The chemical problem at this site on TusC, a sulfurtransferase complex subunit from Alteromonadaceae, was one of mixed character. Aromatic and aliphatic side chains from helices and strands lay beside carboxylates, an amide and accessible backbone, so a binder had to cover greasy surface without stranding polar groups. All structures here are computer models of the target with its binder, and every outcome is a prediction drawn from them, not a measurement.

Target sequence: MATLLIRQTHSPYDSSDASEGLDFALGATNFGHNVIVLFSGRGVLQLLNNQAPPAGTKNHAKRLNLLPLYDIEKCYVCSRSLTDFFPAALSDPTLLMNVVKPIETKEIASLLSQVDHVVTF

Starting minibinder, 94 residues: GFPPLGFRLKGNAEAREVLLLILQEAYRQIMEDASRDPRFRRIFDEALRESPYSEGEYLRILASDPSKLSNKELSELFNFLAYAYDRIQRAKAQ

The two are predicted to dock like this:
């Protein structure tokens, strides 16, 4: 039908943007659309492979594991944004959740030109 | 897929616009299906009967400026159309 790209640009827990973007991505699959998720900027911080969260706190990173369950298999993280905002993941890949694949800036530009809608959170 | 309860797009005009476009397209497809097959018309009518708004209210929401819609209006339209769409797709697979 249509291809939608959800751009996640905010850190988790600082505002509702990260959870709203995830909810939008999951909800958009209900009507047979292709959904792509791209983590860039401070959004890469959502991908920290978390320890057990404090009692009573929802774990946003655990909710990201819903993406493949909703058939959202094209999940990307901007490589430049990892360098800029989450450099520890470059040295220790176990810090980064495995639901995403790194993608370079040139390939991101190509991807953005090919999708029907881009929605940024 | 499972629609999230309390679907919210606080302050994101772009997201609200795209969501309404998605819902408008879903409504068009459901109406096309219902026009072709009484089974799908019946499914739509049952889903509408079980939902909190009238068809007229859903049509008003579908025709509205997304910036003027409440989160509740968008969520109820979403839930109604997702439910009807899913049931129709399942009936097609029989």
């Amino acid at each position: 039908m249509a291809t939608l790209l959800i751009r996640q640009t905010h850190s988790p827990y600082d505002s509702s943007d990260a959870s709203e973007g995830l909810d939008f991505a999951l909800g958009a699959t209900n009507f047979g659309h292709n959904v792509i998720v791209l983590f860039s900027g401070r959004g890469v911080l959502q991908l920290l492979n978390n320890q057990a969260p404090p009692a009573g706190t929802k774990n946003h990173a655990k909710r990201l594991n819903l993406l493949p369950l909703y058939d959202i298999e094209k999940c990307y993280v901007c490589s430049r944004s990892l360098t800029d905002f989450f450099p520890a993941a470059l040295s220790d890949p176990t810090l980064l959740m495995n639901v995403v694949k790194p993608i370079e800036t040139k390939e991101i530009a190509s991807l953005l030109s090919q999708v029907d809608h881009v929605v940024t959170f | 897929g499972f629609p999230p309860l309390g679907f919210r797009l606080k302050g994101n005009a772009e997201a609200r616009e795209v969501l309404l476009l998605i819902l408008q397209e879903a409504y068009r497809q459901i109406m096309e299906d219902a026009s072709r097959d009484p089974r799908f018309r019946r499914i739509f009518d049952e889903a509408l009967r079980e939902s909190p708004y009238s068809e007229g209210e859903y049509l008003r929401i579908l025709a509205s400026d997304p910036s003027k819609l409440s989160n509740k209006e968008l969520s109820e339209l979403f839930n109604f159309l997702a439910y009807a769409y899913d049931r129709i797709q399942r009936a097609k697979a029989q």

The binder's N-terminal loop reached target Tyr70, Phe24 and Phe121. Its first helix ran from the target strand around Val119 across to Phe31, while its fourth helix met target Gly27, Asn30 and Phe31. Each round applied swaps to the best design so far, called the reference, and was judged against it.

## Round 1: F2P/V18Y

Binder Phe2, in the loop, had rested against target Tyr70, and Val18, in the first helix, against target Phe24, His117 and Val119. The pair of swaps was predicted to be strongly deleterious. No reliable binding pose emerged. Tyrosine may have been too large for the valine's niche, although proline also removed an aromatic contact.

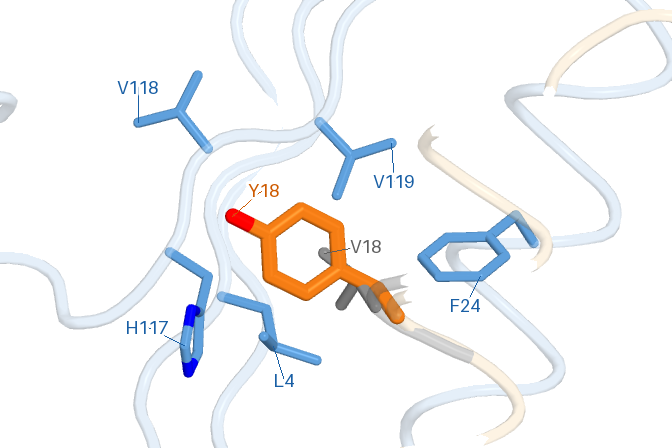
V18Y beside target Leu4, Phe24, His117 and Val119, with the old side chain gray, the new one orange and target residues blue. Here and below, any dashes link polar atoms that lie close in one sampled model; the text follows the consensus of the predictions, so the two can differ.

## Round 2: A15L/A26L

Both alanines lay on the binder's first helix, Ala15 facing target Phe24 and Phe121, and Ala26 facing target Phe31. Predicted affinity fell sharply, and the binder could not be placed with confidence. An alanine already touching a ring has little room to grow, so either leucine might have pushed the helix away.

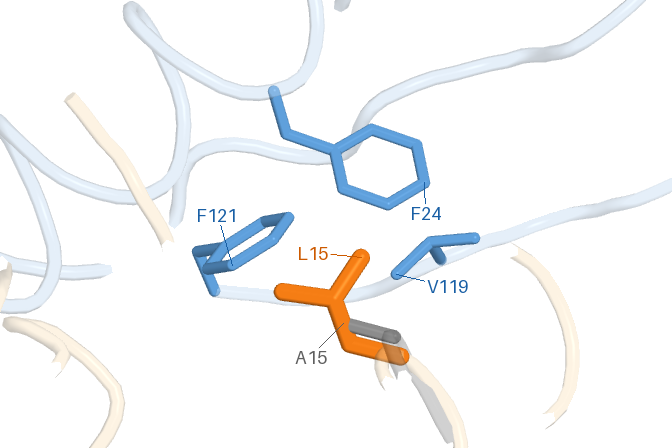
A15L laid onto the reference pose, with target Phe24, Val119 and Phe121.

## Round 3: F7P/L23H

Binder Phe7 had only grazed target Asp23 and Phe24 from the loop, whereas Leu23 of the first helix leaned on target Phe31. The swaps were predicted to destabilize the complex severely, leaving its geometry uncertain. Histidine may have been too polar beside that ring, or proline may have distorted the loop.

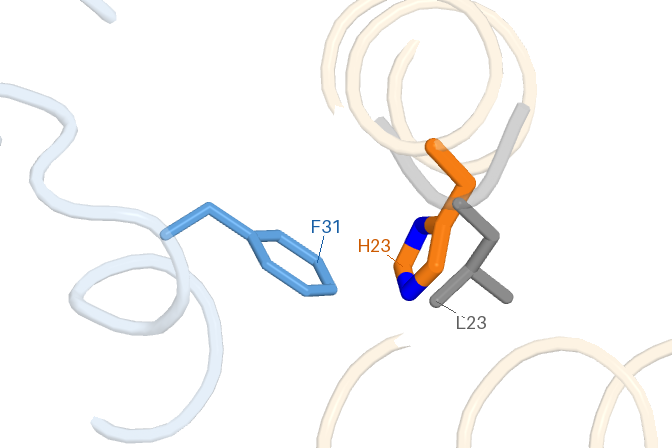
L23H next to target Phe31.

## Round 4: P3G/P4R/R8K/A15S

In the binder loop, Pro3 had brushed target Asn30, Arg8 had brushed target Glu20, and Pro4 had no lasting partner. Binder Ala15 sat against target Phe24 and Phe121. A large drop in predicted affinity followed.

The swapped positions kept their contacts. Binder Leu5 gained target Leu26 and Tyr70, while binder Leu9 lost target Phe121. These shifts hardly explain so large a loss; burying a hydroxyl and loosening the loop by removing prolines were both plausible costs.

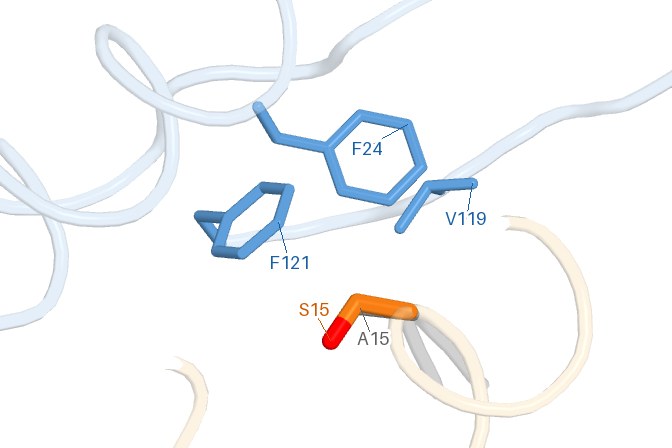
A15S among target Phe24, Val119 and Phe121.

## Round 5: E14I/A82Y

Glu14 of the binder's first helix had touched target Val119 and hydrogen-bonded to the Thr120 backbone. Ala82 of its fourth helix met target Asn30 and Phe31. This combination was predicted to be deleterious.

Both new side chains kept the packing, but isoleucine could not supply the hydrogen bond, a likely penalty. Binder Ile22 also lost target Leu4, and binder Tyr85 lost target Asn30, perhaps displaced by its bulkier neighbour.

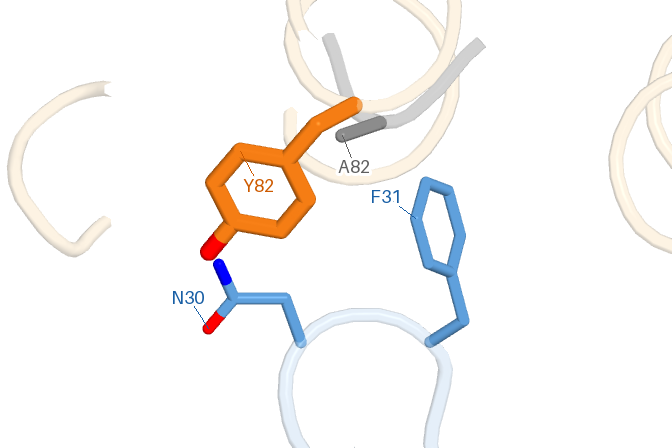
A82Y with target Asn30 and Phe31.

## Round 6: L9R/L23D/F78L/L81F

Binder Leu9 had covered target Phe24 and Phe121. Binder Leu23, Phe78 and Leu81 converged on target Phe31, with Phe78 also reaching target Gly27 and Asn30. Predicted affinity fell steeply, and no dependable pose remained. Putting charges at two hydrophobic contacts seemed the likeliest cause, though the fourth-helix swaps could have contributed.

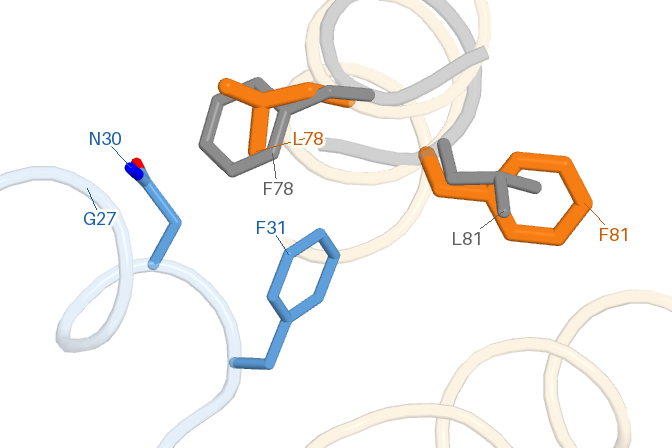
F78L/L81F superimposed on the reference pose, with target Gly27, Asn30 and Phe31.

## Round 7: F2Y/F7L/L23I/E25L

Binder Phe2 had contacted target Tyr70, Phe7 had skimmed target Asp23 and Phe24, and Leu23 had met target Phe31; binder Glu25 had no steady partner. The set was predicted to be highly deleterious.

The new Tyr2 added target Asn30, and binder Leu21 and Ile22 gained target His117 and Ala28, respectively. However, target Phe31 lost binder Ile22 and was scarcely reached by Ile23, while Leu7 left the interface. The added contacts apparently could not repay poorer coverage of that ring.

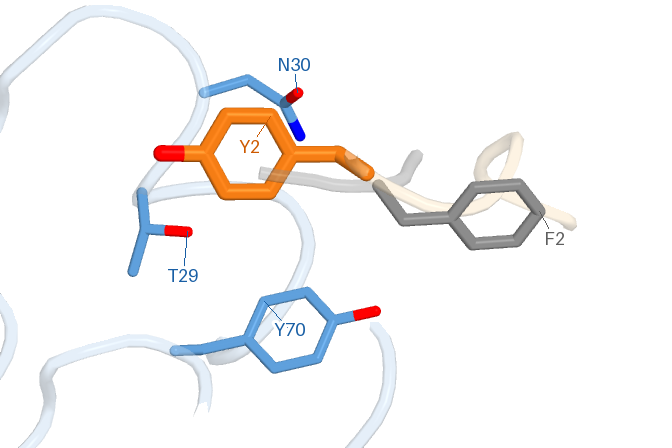
F2Y near target Thr29, Asn30 and Tyr70.

## Round 8: G1R/G6Y/Q29E/Y85K

Neither binder glycine had engaged the target. Binder Gln29 lightly touched target Met1, and Tyr85, on the fourth helix, lay against target Asn30 and Phe31. Together the swaps were predicted to destabilize the complex.

Lys85 only grazed target Phe31, and the other new residues found no partners. Binder Leu9 lost target Phe24, and binder Ile22 lost target Leu4. Giving up the tyrosine's aromatic face probably mattered.

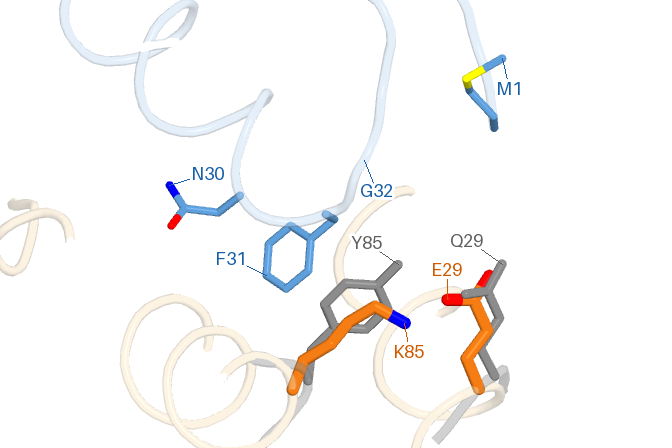
Y85K/Q29E with target Met1, Asn30, Phe31 and Gly32.

## Round 9: Q29E/L48V

Binder Gln29 had that faint contact with target Met1, while Leu48, in the second helix, had none. The change was predicted to be neutral, and the starting design remained the reference.

Neither new residue held on to the target. Binder Phe2 gained target Asn30 as binder Leu9 lost target Phe24. The result suggested that Q29E was not the main liability in round 8.

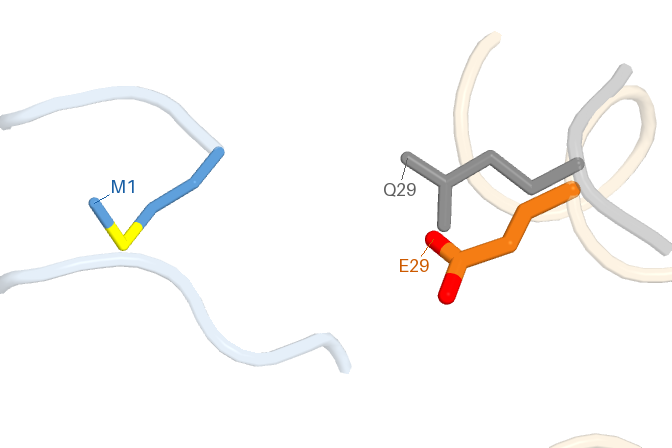
Q29E and target Met1.

## Round 10: I22K/Q29R

Ile22 of the binder's first helix had nestled among target Leu4, Phe31 and His33, with binder Gln29 out by target Met1. Predicted affinity plunged, and the model gave no trustworthy arrangement. The cost of burying a lysine charge in a largely nonpolar recess seemed a better explanation than the peripheral arginine.

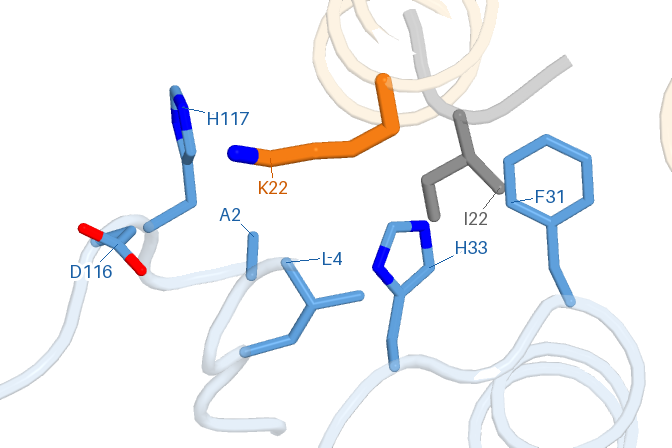
I22K amid target Leu4, Phe31, His33 and His117.

## Round 11: E14T/F78R

Binder Glu14 had engaged target Val119 and the Thr120 backbone, and binder Phe78 had spanned target Gly27, Asn30 and Phe31. These swaps were predicted to destabilize the complex greatly. With no convincing pose to inspect, two possibilities remained open: threonine may have been too short for the hydrogen bond, and arginine may have been costly to desolvate against the target helix.

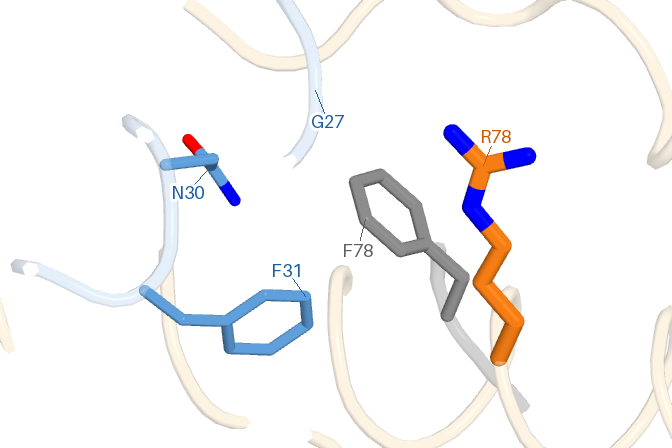
F78R opposite target Gly27, Asn30 and Phe31.

## Round 12: F7L/I22V

Binder Phe7 had marginal contact with target Asp23 and Phe24, while Ile22 reached target Leu4, Phe31 and His33. Trimming both was predicted to be deleterious.

Val22 retained target Phe31 and His33 but missed Leu4, and Leu7 made no persistent contact. Both positions stayed hydrophobic, so reach probably mattered as well.

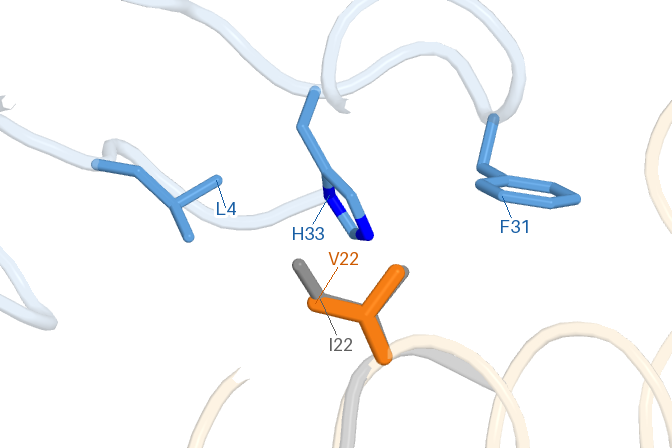
I22V with target Leu4, Phe31 and His33.

## Round 13: L5M/V18L

Leu5 in the binder loop had lacked a steady partner, and binder Val18 sat against target Phe24, His117 and Val119. Predicted affinity rose, and both swaps entered the reference.

Met5 now lay against target Asp23. Leu18 kept the valine's partners, although binder Ile22 lost target Leu4. Leucine may have filled the niche more fully without the bulk of the tyrosine in round 1, but the flexible methionine could equally have supplied the gain.

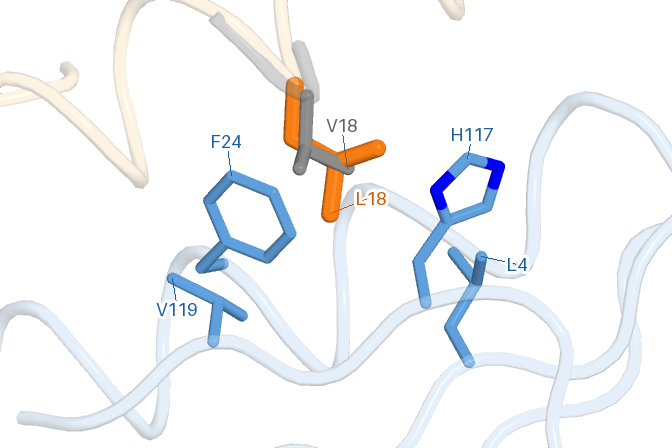
V18L beside target Leu4, Phe24, His117 and Val119.

## Round 14: P3F/M5Y/K10Y/N12Y

Along the binder loop, Pro3 had brushed target Tyr70, Met5 had rested on target Asp23, and Lys10 had grazed target Glu20. Binder Asn12 hydrogen-bonded to the backbone of target Thr120. The four aromatics were predicted to be strongly deleterious.

Phe3 settled against target Tyr70, but Tyr5 and Tyr10 found no stable partners. Tyr12 exchanged the backbone bond for one to target Asp17 and contact with target Phe121. The original backbone bond and methionine contact may have been worth more than their replacements.

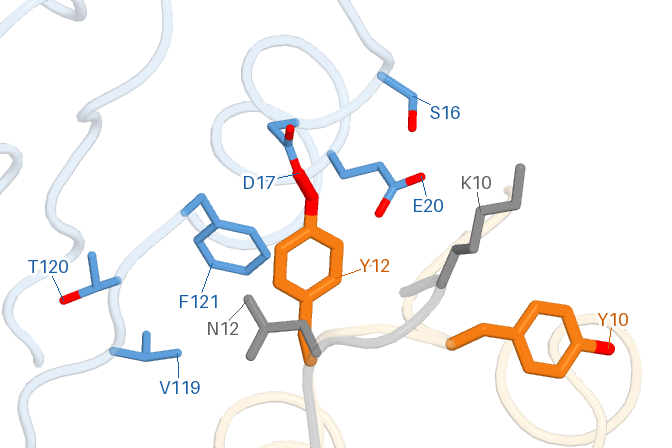
N12Y/K10Y near target Asp17, Glu20, Thr120 and Phe121.

## Round 15: L19K/Q29K/F78H/Q89R

Leu19 of the binder's first helix had scarcely reached target Phe24, and binder Phe78 covered target Gly27, Asn30 and Phe31. Neither glutamine had a steady contact in this reference. The set was predicted to be beneficial, and all four swaps were carried forward.

His78 stayed against target Gly27 and Phe31 while hydrogen-bonding to Asn30, which binder Tyr85 released. Lys19 lay against target Phe24, presumably through its methylenes; Lys29 brushed target Met1, and Arg89 remained free. Histidine offered an aromatic ring with a polar edge, unlike the earlier leucine or arginine, though its share of the gain was not isolated.

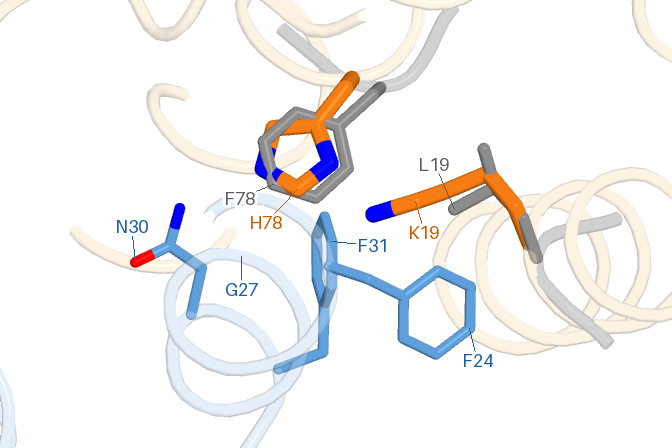
F78H/L19K with target Phe24, Gly27, Asn30 and Phe31.

## Round 16: L9P/K10N

Binder Leu9 had bridged target Phe24 and Phe121, with binder Lys10 just touching target Glu20. Predicted affinity fell.

Pro9 left both rings, and Asn10 only skimmed them. The loop gained backbone hydrogen bonds to target Tyr70 and Asn30 and a contact with Leu69, but binder Phe7 lost target Asp23 and binder Arg8 lost target Glu20. The rearrangement seemingly could not replace the leucine's packing.

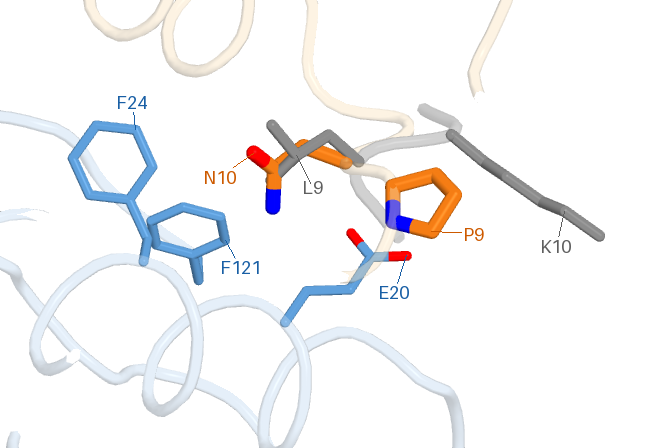
L9P/K10N beside target Glu20, Phe24 and Phe121.

## Round 17: N71D/K72R

Asn71 and Lys72, on the binder's fourth helix, had made no sustained contact with the target. Swapping them was predicted to stabilize the complex, and the variant became the reference.

The new residues also stayed clear of the target. Elsewhere, binder Phe7 gained target Phe24 and Gly27, and binder Arg8 hydrogen-bonded to target Ser19. An indirect effect through the binder's fold was possible, but the contacts did not reveal a mechanism.

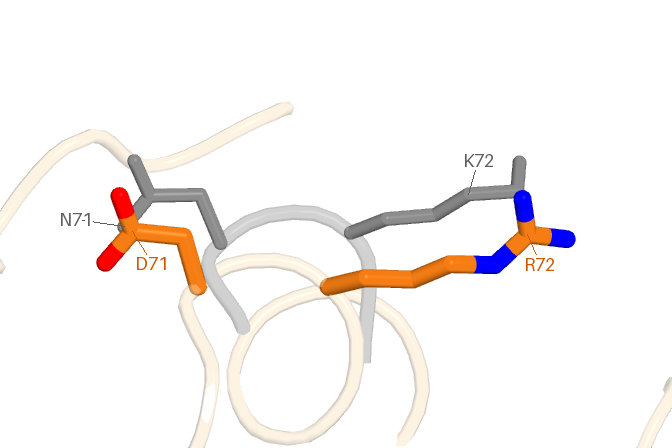
N71D/K72R, with no target residue near enough to be drawn.

## Round 18: E14Q/L18Q/L23N/L81I

Binder Glu14 had held target Val119 and the Thr120 backbone, and Leu18 had met target Phe24, His117 and Val119. Binder Leu23 and Leu81 both touched target Phe31. The combination was predicted to be severely deleterious and was not kept. No well-defined pose survived, plausibly because amides replaced two leucines on the first helix's hydrophobic face.

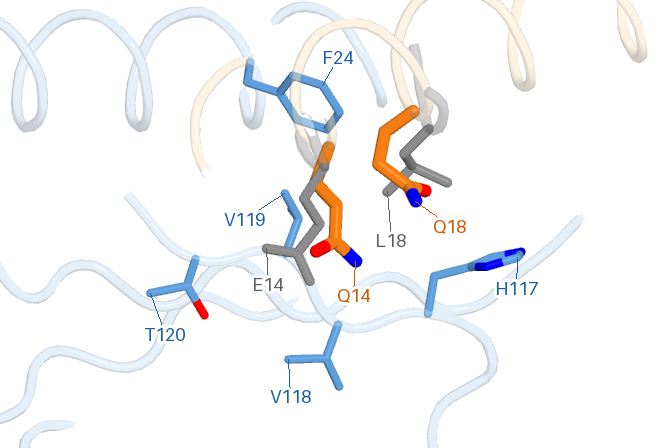
L18Q/E14Q laid onto the reference pose, with target Phe24, His117, Val119 and Thr120.

## What the predictions favored

The best design came from round 17 and carried L5M/V18L/L19K/Q29K/N71D/K72R/F78H/Q89R. Its interface was modeled with confidence, and its predicted affinity stood far above that of the start.

Final sequence: GFPPMGFRLKGNAEARELKLLILQEAYRKIMEDASRDPRFRRIFDEALRESPYSEGEYLRILASDPSKLSDRELSELHNFLAYAYDRIRRAKAQ

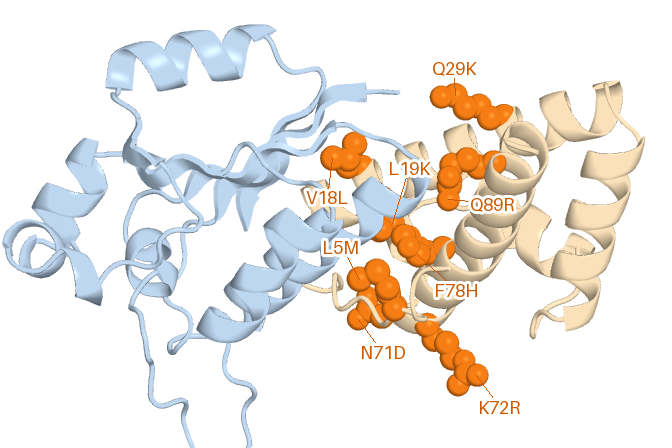
The final complex, with the target pale blue, the binder pale orange and side chains that differ from the start as orange spheres.

Because swaps always came in groups, preferences at single positions remain inferences. Above all, the predictions favored close nonpolar coverage of the target's phenylalanines. Binder Ile22, Leu23, Ala26, His78, Leu81, Ala82 and Tyr85 surrounded target Phe31. Binder Phe7, Leu9, Ala15, Leu18, Lys19 and Ile22 covered target Phe24, with Leu9 and Ala15 extending to target Phe121. On the binder, this meant alanine at 15, 26 and 82, leucine at 9, 18, 23 and 81, isoleucine at 22, and aromatic rings at 7 and 85.

Polar groups were favored where they had partners: binder Asn12 and Glu14 at the backbone of target Thr120, His78 at target Asn30, Arg8 at target Ser19, and Tyr85 at the backbone of target Phe31. The predictions went against designs that put polar or charged side chains at binder positions 9, 18, 22 or 23, enlarged the tightly placed alanines, surrendered the bonds to target Thr120, or added prolines or several aromatics to the loop.